Client: The target is a MarR family winged helix-turn-helix transcriptional regulator.

Target sequence: MRQRERERALWDAFFHMDVELWQVLTRRLQADTGLSEPDWQVLDALGNAEGHTLRSFELAKTLMFGKSRLHQHVGRMEQRGLVERRPVPGDARATVVSLTPDGLSVSRRARAYRARHIREELIGGLTTDEVEQLIAISDKIRAHVRRDQAG

Starting minibinder: LAELLDELFALIEELEEIAIDADEVGAKKLAEKVFEVAEDLTSGAIAAEKAGEKGREVVKELIKAAREALKIFRKEYRKWRKKHPGKKPKRRRR

Folding the sequences together gives this model.
């Protein structure tokens, strides 16, 4: 096989795998929990945070969301009773976002469903050796992608 | 230690499946309890794993706790199902 043909085959396989995997994971999350992927990302970040609370800018940074996108999405989640927003005392421009009790419950539920989905859709199609190889290859690619960064 | 952690995570998976079954049949309060216990055990397992061999006794205690939780929640799930005949969880994909 020519080198260029091998490169195209790899790119096509990886791209289609990525798109199809995330499509099924997003679809199953919605079907089983009613959550969008951004919903889950917010709940997971808050669930892992001390006091289940993050400042809006910390949450935006963690999720790699723009400020406007985060504000709109968190607002919709607040209307659904999953999170609440409070101004920071002494700084009217700063906002904290916290899980509500219902949000925490929904977060725990979604985590269990997501774990099942990953086991079934990704892990279940692979042998142990293949899982280990994929971890190693993924780490290698990530290190290469980051080679021009300070770290 | 790896073998003990494998056992512990398998037990946590069983708890998650009970929680999901309870959730799917409408046993919401039961499901919520089991989700919380599964999360607590997962957190403990991760912490013990980071401790290496020093975490071995903690993992053994977590296994005991997970087995007891499974026993209790399976009993509670069967009791709930008996009170609500005809409710069934969805089939699992595999």
């Amino acid at each position: 096989m020519r080198q260029r043909e091998r490169e195209r085959a790899l790119w096509d396989a990886f791209f289609h795998m990525d798109v199809e995997l995330w499509q099924v994971l997003t679809r199953r999350l919605q079907a089983d929990t009613g959550l969008s992927e951004p919903d889950w990302q917010v709940l997971d970040a808050l669930g892992n945070a001390e006091g289940h609370t993050l400042r809006s800018f910390e949450l935006a940074k963690t999720l790699m969301f723009g400020k406007s996108r985060l504000h709109q999405h968190v607002g919709r989640m607040e209307q659904r009773g999953l999170v609440e927003r409070r101004p920071v005392p002494g700084d009217a421009r700063a906002t904290v976002v916290s899980l509500t009790p219902d949000g925490l419950s929904v977060s725990r539920r979604a985590r269990a469903y997501r774990a099942r989905h990953i086991r079934e859709e990704l892990i279940g199609g692979l042998t142990t050796d293949e899982v280990e190889q994929l971890i190693a290859i993924s780490d290698k690619i990530r290190a290469h992608v980051r080679r021009d960064q300070a770290g | 230690l790896a073998e003990l952690l494998d056992e512990l995570f398998a037990l946590i998976e069983e708890l998650e499946e009970i929680a999901i079954d309870a959730d799917e049949v409408g046993a919401k309060k039961l499901a919520e309890k089991v989700f919380e216990v599964a999360e607590d055990l997962t957190s403990g397992a991760i912490a013990a794993e980071k401790a290496g061999e020093k975490g071995r006794e903690v993992v053994k205690e977590l296994i005991k706790a997970a087995r007891e939780a499974l026993k209790i929640f399976r009993k509670e799930y069967r009791k709930w199902r008996k009170k609500h005949p005809g409710k069934k969880p969805k089939r699992r994909r595999r």

Consultant: All structures and binding outcomes here are computed predictions, not laboratory measurements.

Client: What does E16D do in the binder's first helix?

Consultant: It is predicted to be beneficial, and this variant becomes the current lead. The shorter acid still rests against target A112 but switches its salt bridge from target R119 to R111. Meanwhile, binder E39 loses its bridge to R111, and binder E32 gains a hydrogen bond to target S105.

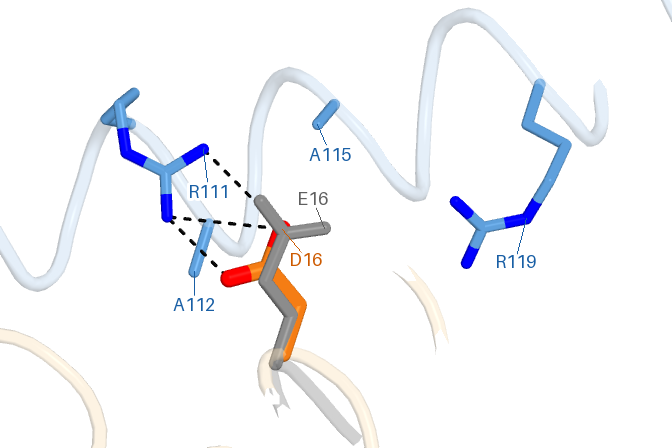
E16D is shown with target R111, A112, A115 and R119, with the old side chain gray, the new one orange and target residues blue. These views use one predicted model apiece and draw its polar contacts as dashes; only those that persist from model to model count as bonds in the text.

Client: What about D16L with I20R, a helical turn away?

Consultant: The pair is predicted to be severely damaging. No reliable bound arrangement emerges. In the current lead, binder I20 nestles against target A112, Y113 and R116, so a positive charge there may be repelled, but the edits' effects cannot be separated.

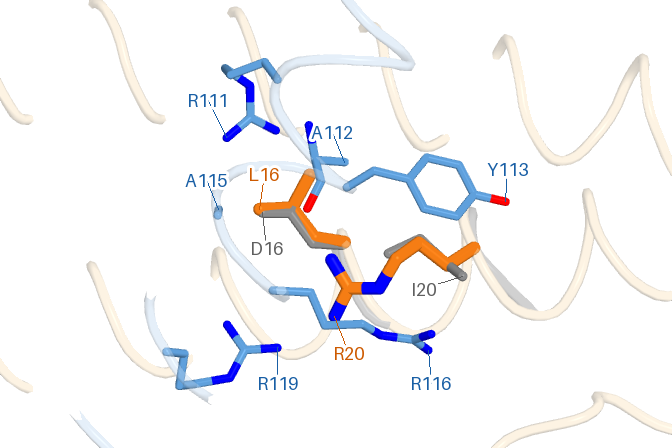
D16L and I20R are overlaid on the earlier pose, near target R111, A112, Y113 and R116.

Client: And D16W?

Consultant: This is predicted to be very harmful. Tryptophan lies against target R111, A112 and A115, but the salt bridge to R111 disappears. Extra surface contact apparently cannot replace the charge pairing.

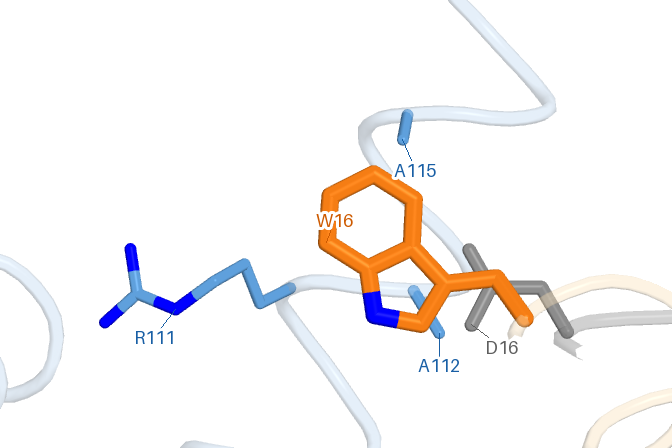
D16W is shown beside target R111, A112 and A115.

Client: How does D16V compare with the current lead?

Consultant: It is predicted to be strongly deleterious. Valine keeps the contact with target A112 but cannot bridge to target R111, which pairs with binder E39 instead. Since small and large hydrophobic residues both fare badly, position 16 seems to favor a short acid.

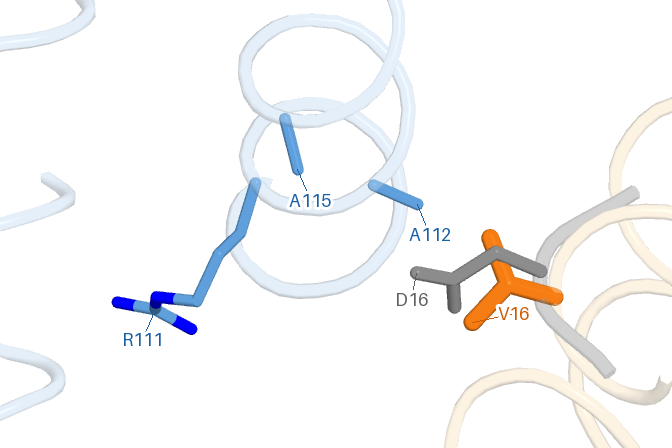
D16V appears with target R111, A112 and A115.

Client: Further along that helix, what happens with E24I?

Consultant: The edit is predicted to be harmful. A salt bridge to target R116 gives way to a glancing contact with target Y113. Isoleucine may suit this spot poorly, though the lost bridge need not be the cause.

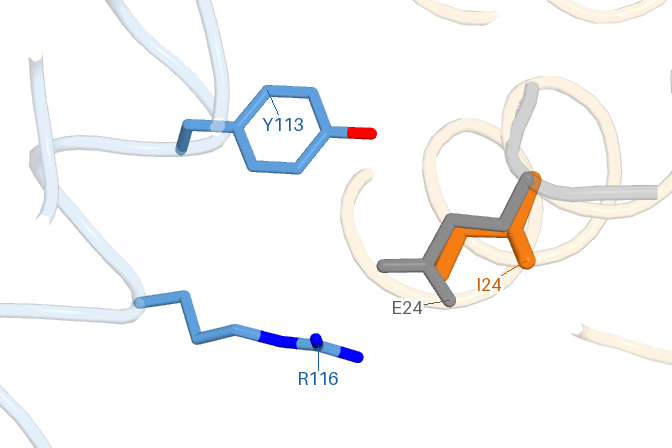
E24I is shown near target Y113 and R116.

Client: What does I20F do?

Consultant: Phenylalanine is predicted to be highly damaging. It meets target A112, Y113 and R116 as isoleucine does, but binder D16 loses its hold on target R111 and A112, and binder F35 leaves target R108. The larger ring may disturb how the binder sits.

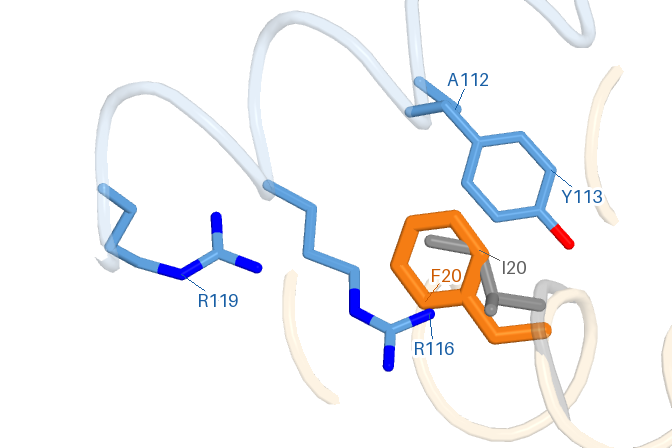
I20F is drawn with target A112, Y113, R116 and R119.

Client: And R93K, in the binder's tail?

Consultant: It is predicted to be neutral and is not kept. Arginine bridges to target E121 but sits near the like charges of target R27 and R28, whereas lysine only grazes target R28 and E120. Losing attraction and repulsion together may even out.

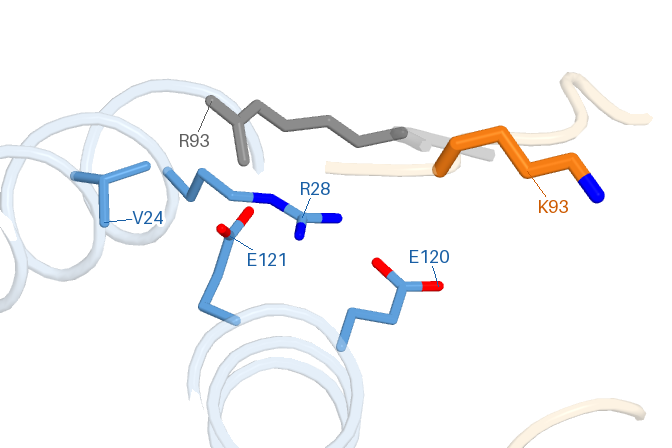
R93K appears with target V24, R28, E120 and E121.

Client: In the second helix, what about E39D with I46K?

Consultant: Together they are predicted to be advantageous, and both join E16D in the current lead. Binder D39 retains the packing and salt bridge with target R108 and adds a bridge to target R111. Binder K46 brushes target N48, where isoleucine has no stable contact. The added bridge is a plausible reason, but neither edit is assessed alone.

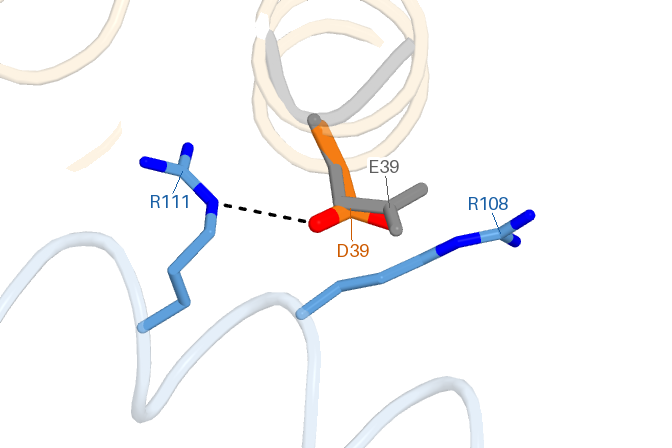
E39D is shown with target R108 and R111.

Client: How does I20Y fare?

Consultant: It is predicted to be very harmful. Tyrosine keeps isoleucine's neighbors and adds a hydrogen bond to the backbone of target A112, yet binder E17 loses its salt bridge to target R116. Again, an aromatic ring seems to fit poorly.

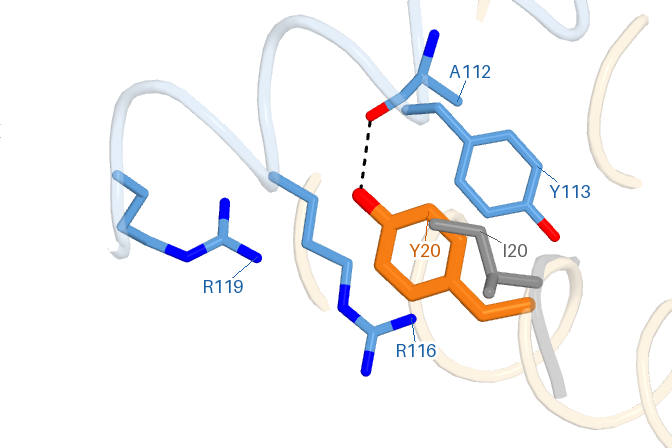
I20Y is drawn beside target A112, Y113, R116 and R119.

Client: What about E13Q and E24Y, both in the first helix?

Consultant: This variant is predicted to be tolerated, with no real change, so the current lead stays. Binder Q13 still leans on target R119 without the salt bridge, while binder Y24 gives up the bridge to target R116 and finds no lasting partner. Those bridges look dispensable here, so the contacts leave the E24I result unexplained.

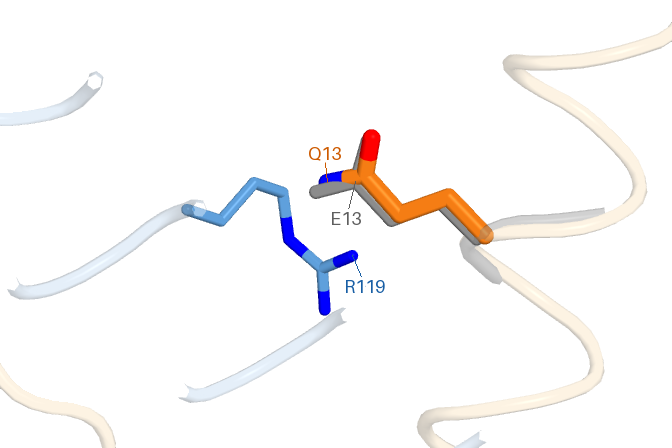
E13Q is shown next to target R119.

Client: And E13Q with I20P?

Consultant: That combination is predicted to be severely deleterious. Proline still touches target A112, Y113 and R116, but binder Q13 lacks the bridge to target R119, and binder E17 loses its bridge to R116. Proline tends to distort helices and E13Q is tolerated in the previous pair, so I20P is the likelier cause, though it is not isolated.

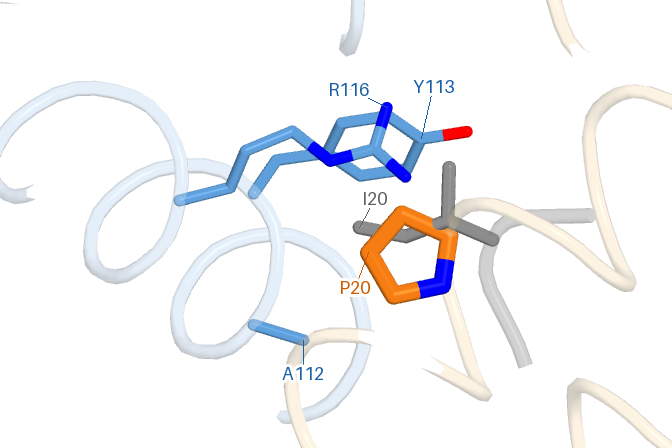
I20P appears with target A112, Y113 and R116.

Client: What does K90N do in the tail?

Consultant: It is predicted to be harmless, but brings no gain and is not carried forward. Neither side chain makes a persistent contact with the target, which probably explains why.

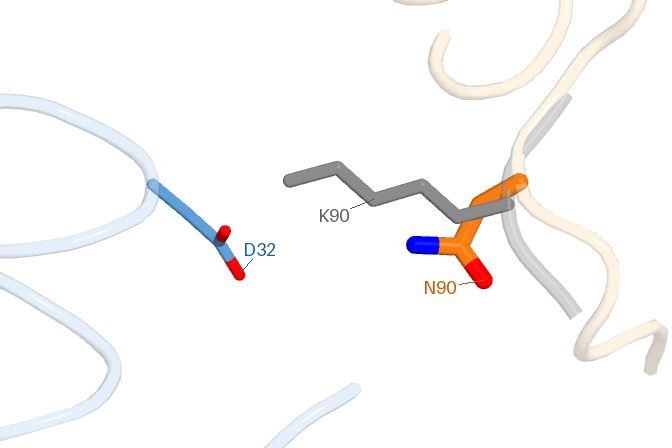
K90N is shown with target D32.

Client: How about E13W with F35Q?

Consultant: The variant is predicted to be strongly damaging. Binder W13 lies against target R119 and I123 but forms no salt bridge. In the second helix, binder F35 spans target R108, R109 and A112, whereas glutamine reaches only R109, and binder E36 also loses its bridge to R108. The missing ring may matter, but either edit could contribute.

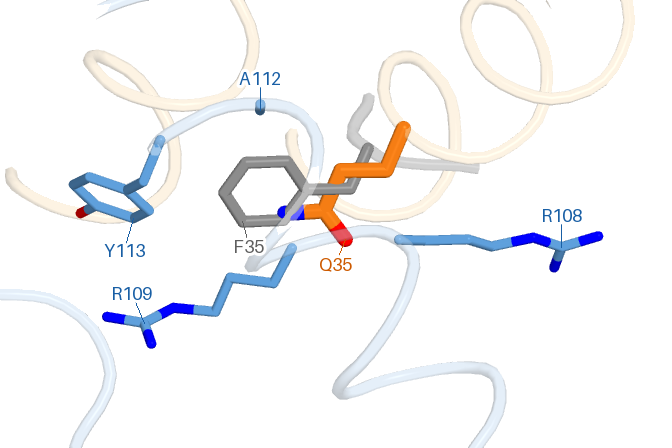
F35Q is drawn with target R108, R109, A112 and Y113.

Client: And I20D?

Consultant: Aspartate is predicted to be highly deleterious, and the binder can no longer be placed with confidence. Despite the nearby arginines, the patch formed by target A112, Y113 and R116 seems to need isoleucine's nonpolar surface.

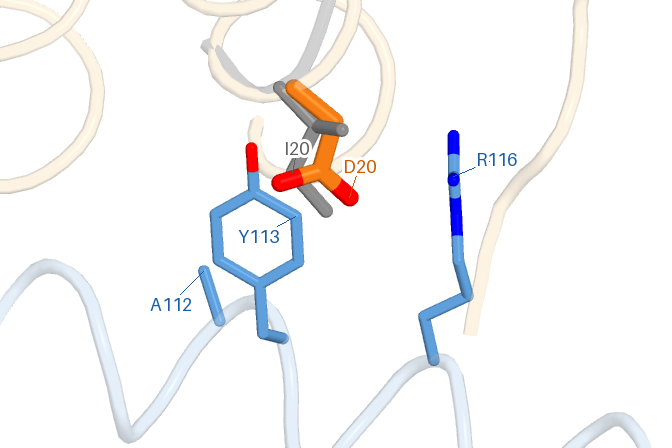
I20D is overlaid on the earlier pose, beside target A112, Y113 and R116.

Client: What happens with E32Y and D39L in the second helix?

Consultant: They are predicted to be harmful together. Binder Y32 trades a hydrogen bond to target S105 for a faint touch on target R109. Binder L39 stays against target R108 but loses the bridges to it and to target R111. Either change could be responsible.

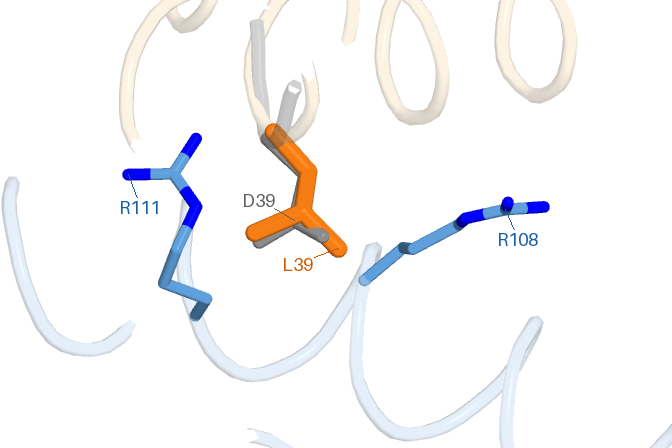
D39L is shown beside target R108 and R111.

Client: What about D39Y?

Consultant: It is predicted to be helpful and enters the current lead. Tyrosine gives up aspartate's salt bridges but spreads across target L104, S107, R108 and R111. Arginine's long side chain and flat tip can support an aromatic ring, and this broader packing appears to outweigh the lost charge pairing.

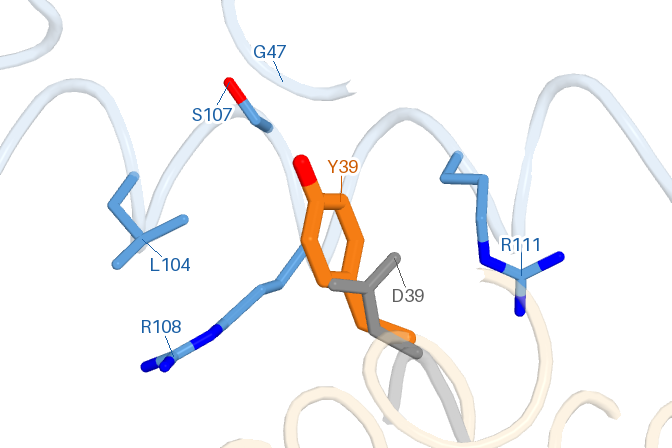
D39Y appears with target G47, L104, S107, R108 and R111.

Client: And D16V with Y39H?

Consultant: This pair is predicted to be severely damaging, leaving no dependable picture of the complex. Valine removes the acid that pairs with target R111, and histidine offers a smaller ring than tyrosine. D16V alone is very harmful in an earlier lead, so histidine's share is unknown.

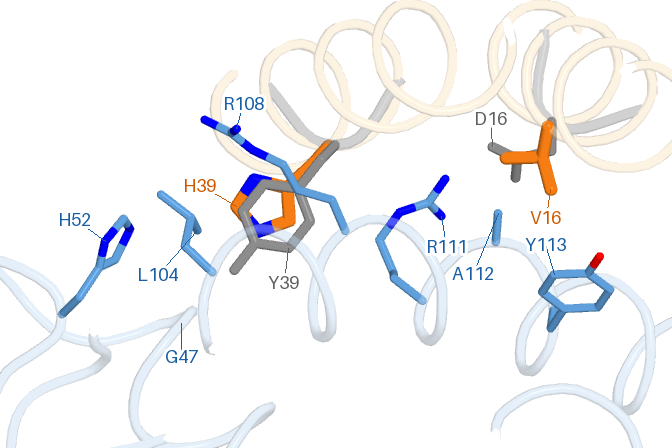
D16V and Y39H are overlaid on the earlier pose, near target L104, R108, R111 and A112.

Client: Which design ranks highest overall?

Consultant: The variant carrying E16D, E39Y and I46K relative to the start, with a confidently modelled interface that is predicted to be far better.

Final sequence: LAELLDELFALIEELDEIAIDADEVGAKKLAEKVFEVAYDLTSGAKAAEKAGEKGREVVKELIKAAREALKIFRKEYRKWRKKHPGKKPKRRRR

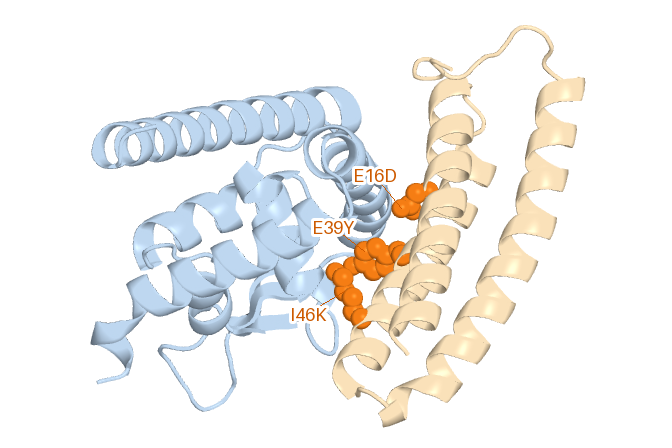
The whole final complex shows the target in pale blue and the binder in pale orange, with side chains that differ from the start as orange spheres.

Client: So what does this target want from a binder?

Consultant: The predictions favor well-fitted nonpolar and aromatic side chains, flanked by acids, against the target's arginine-rich helix. Binder position 20 prefers isoleucine, on target A112, Y113 and R116. Position 16 prefers aspartate, paired with target R111, and position 39 prefers tyrosine, reaching from target L104 to R111. Binder F35 covers target R108, R109 and A112 and seems worth keeping, although its evidence comes from a paired edit.

Around these, binder E13, E17, D23, E24 and E36 pair with target arginines, and binder T42 hydrogen-bonds to target R111. The acids at 13 and 24 tolerate some replacement, and the tail edits change little. The predictions argue against aromatic, charged or proline residues at 20, hydrophobic residues at 16, and isoleucine at 24.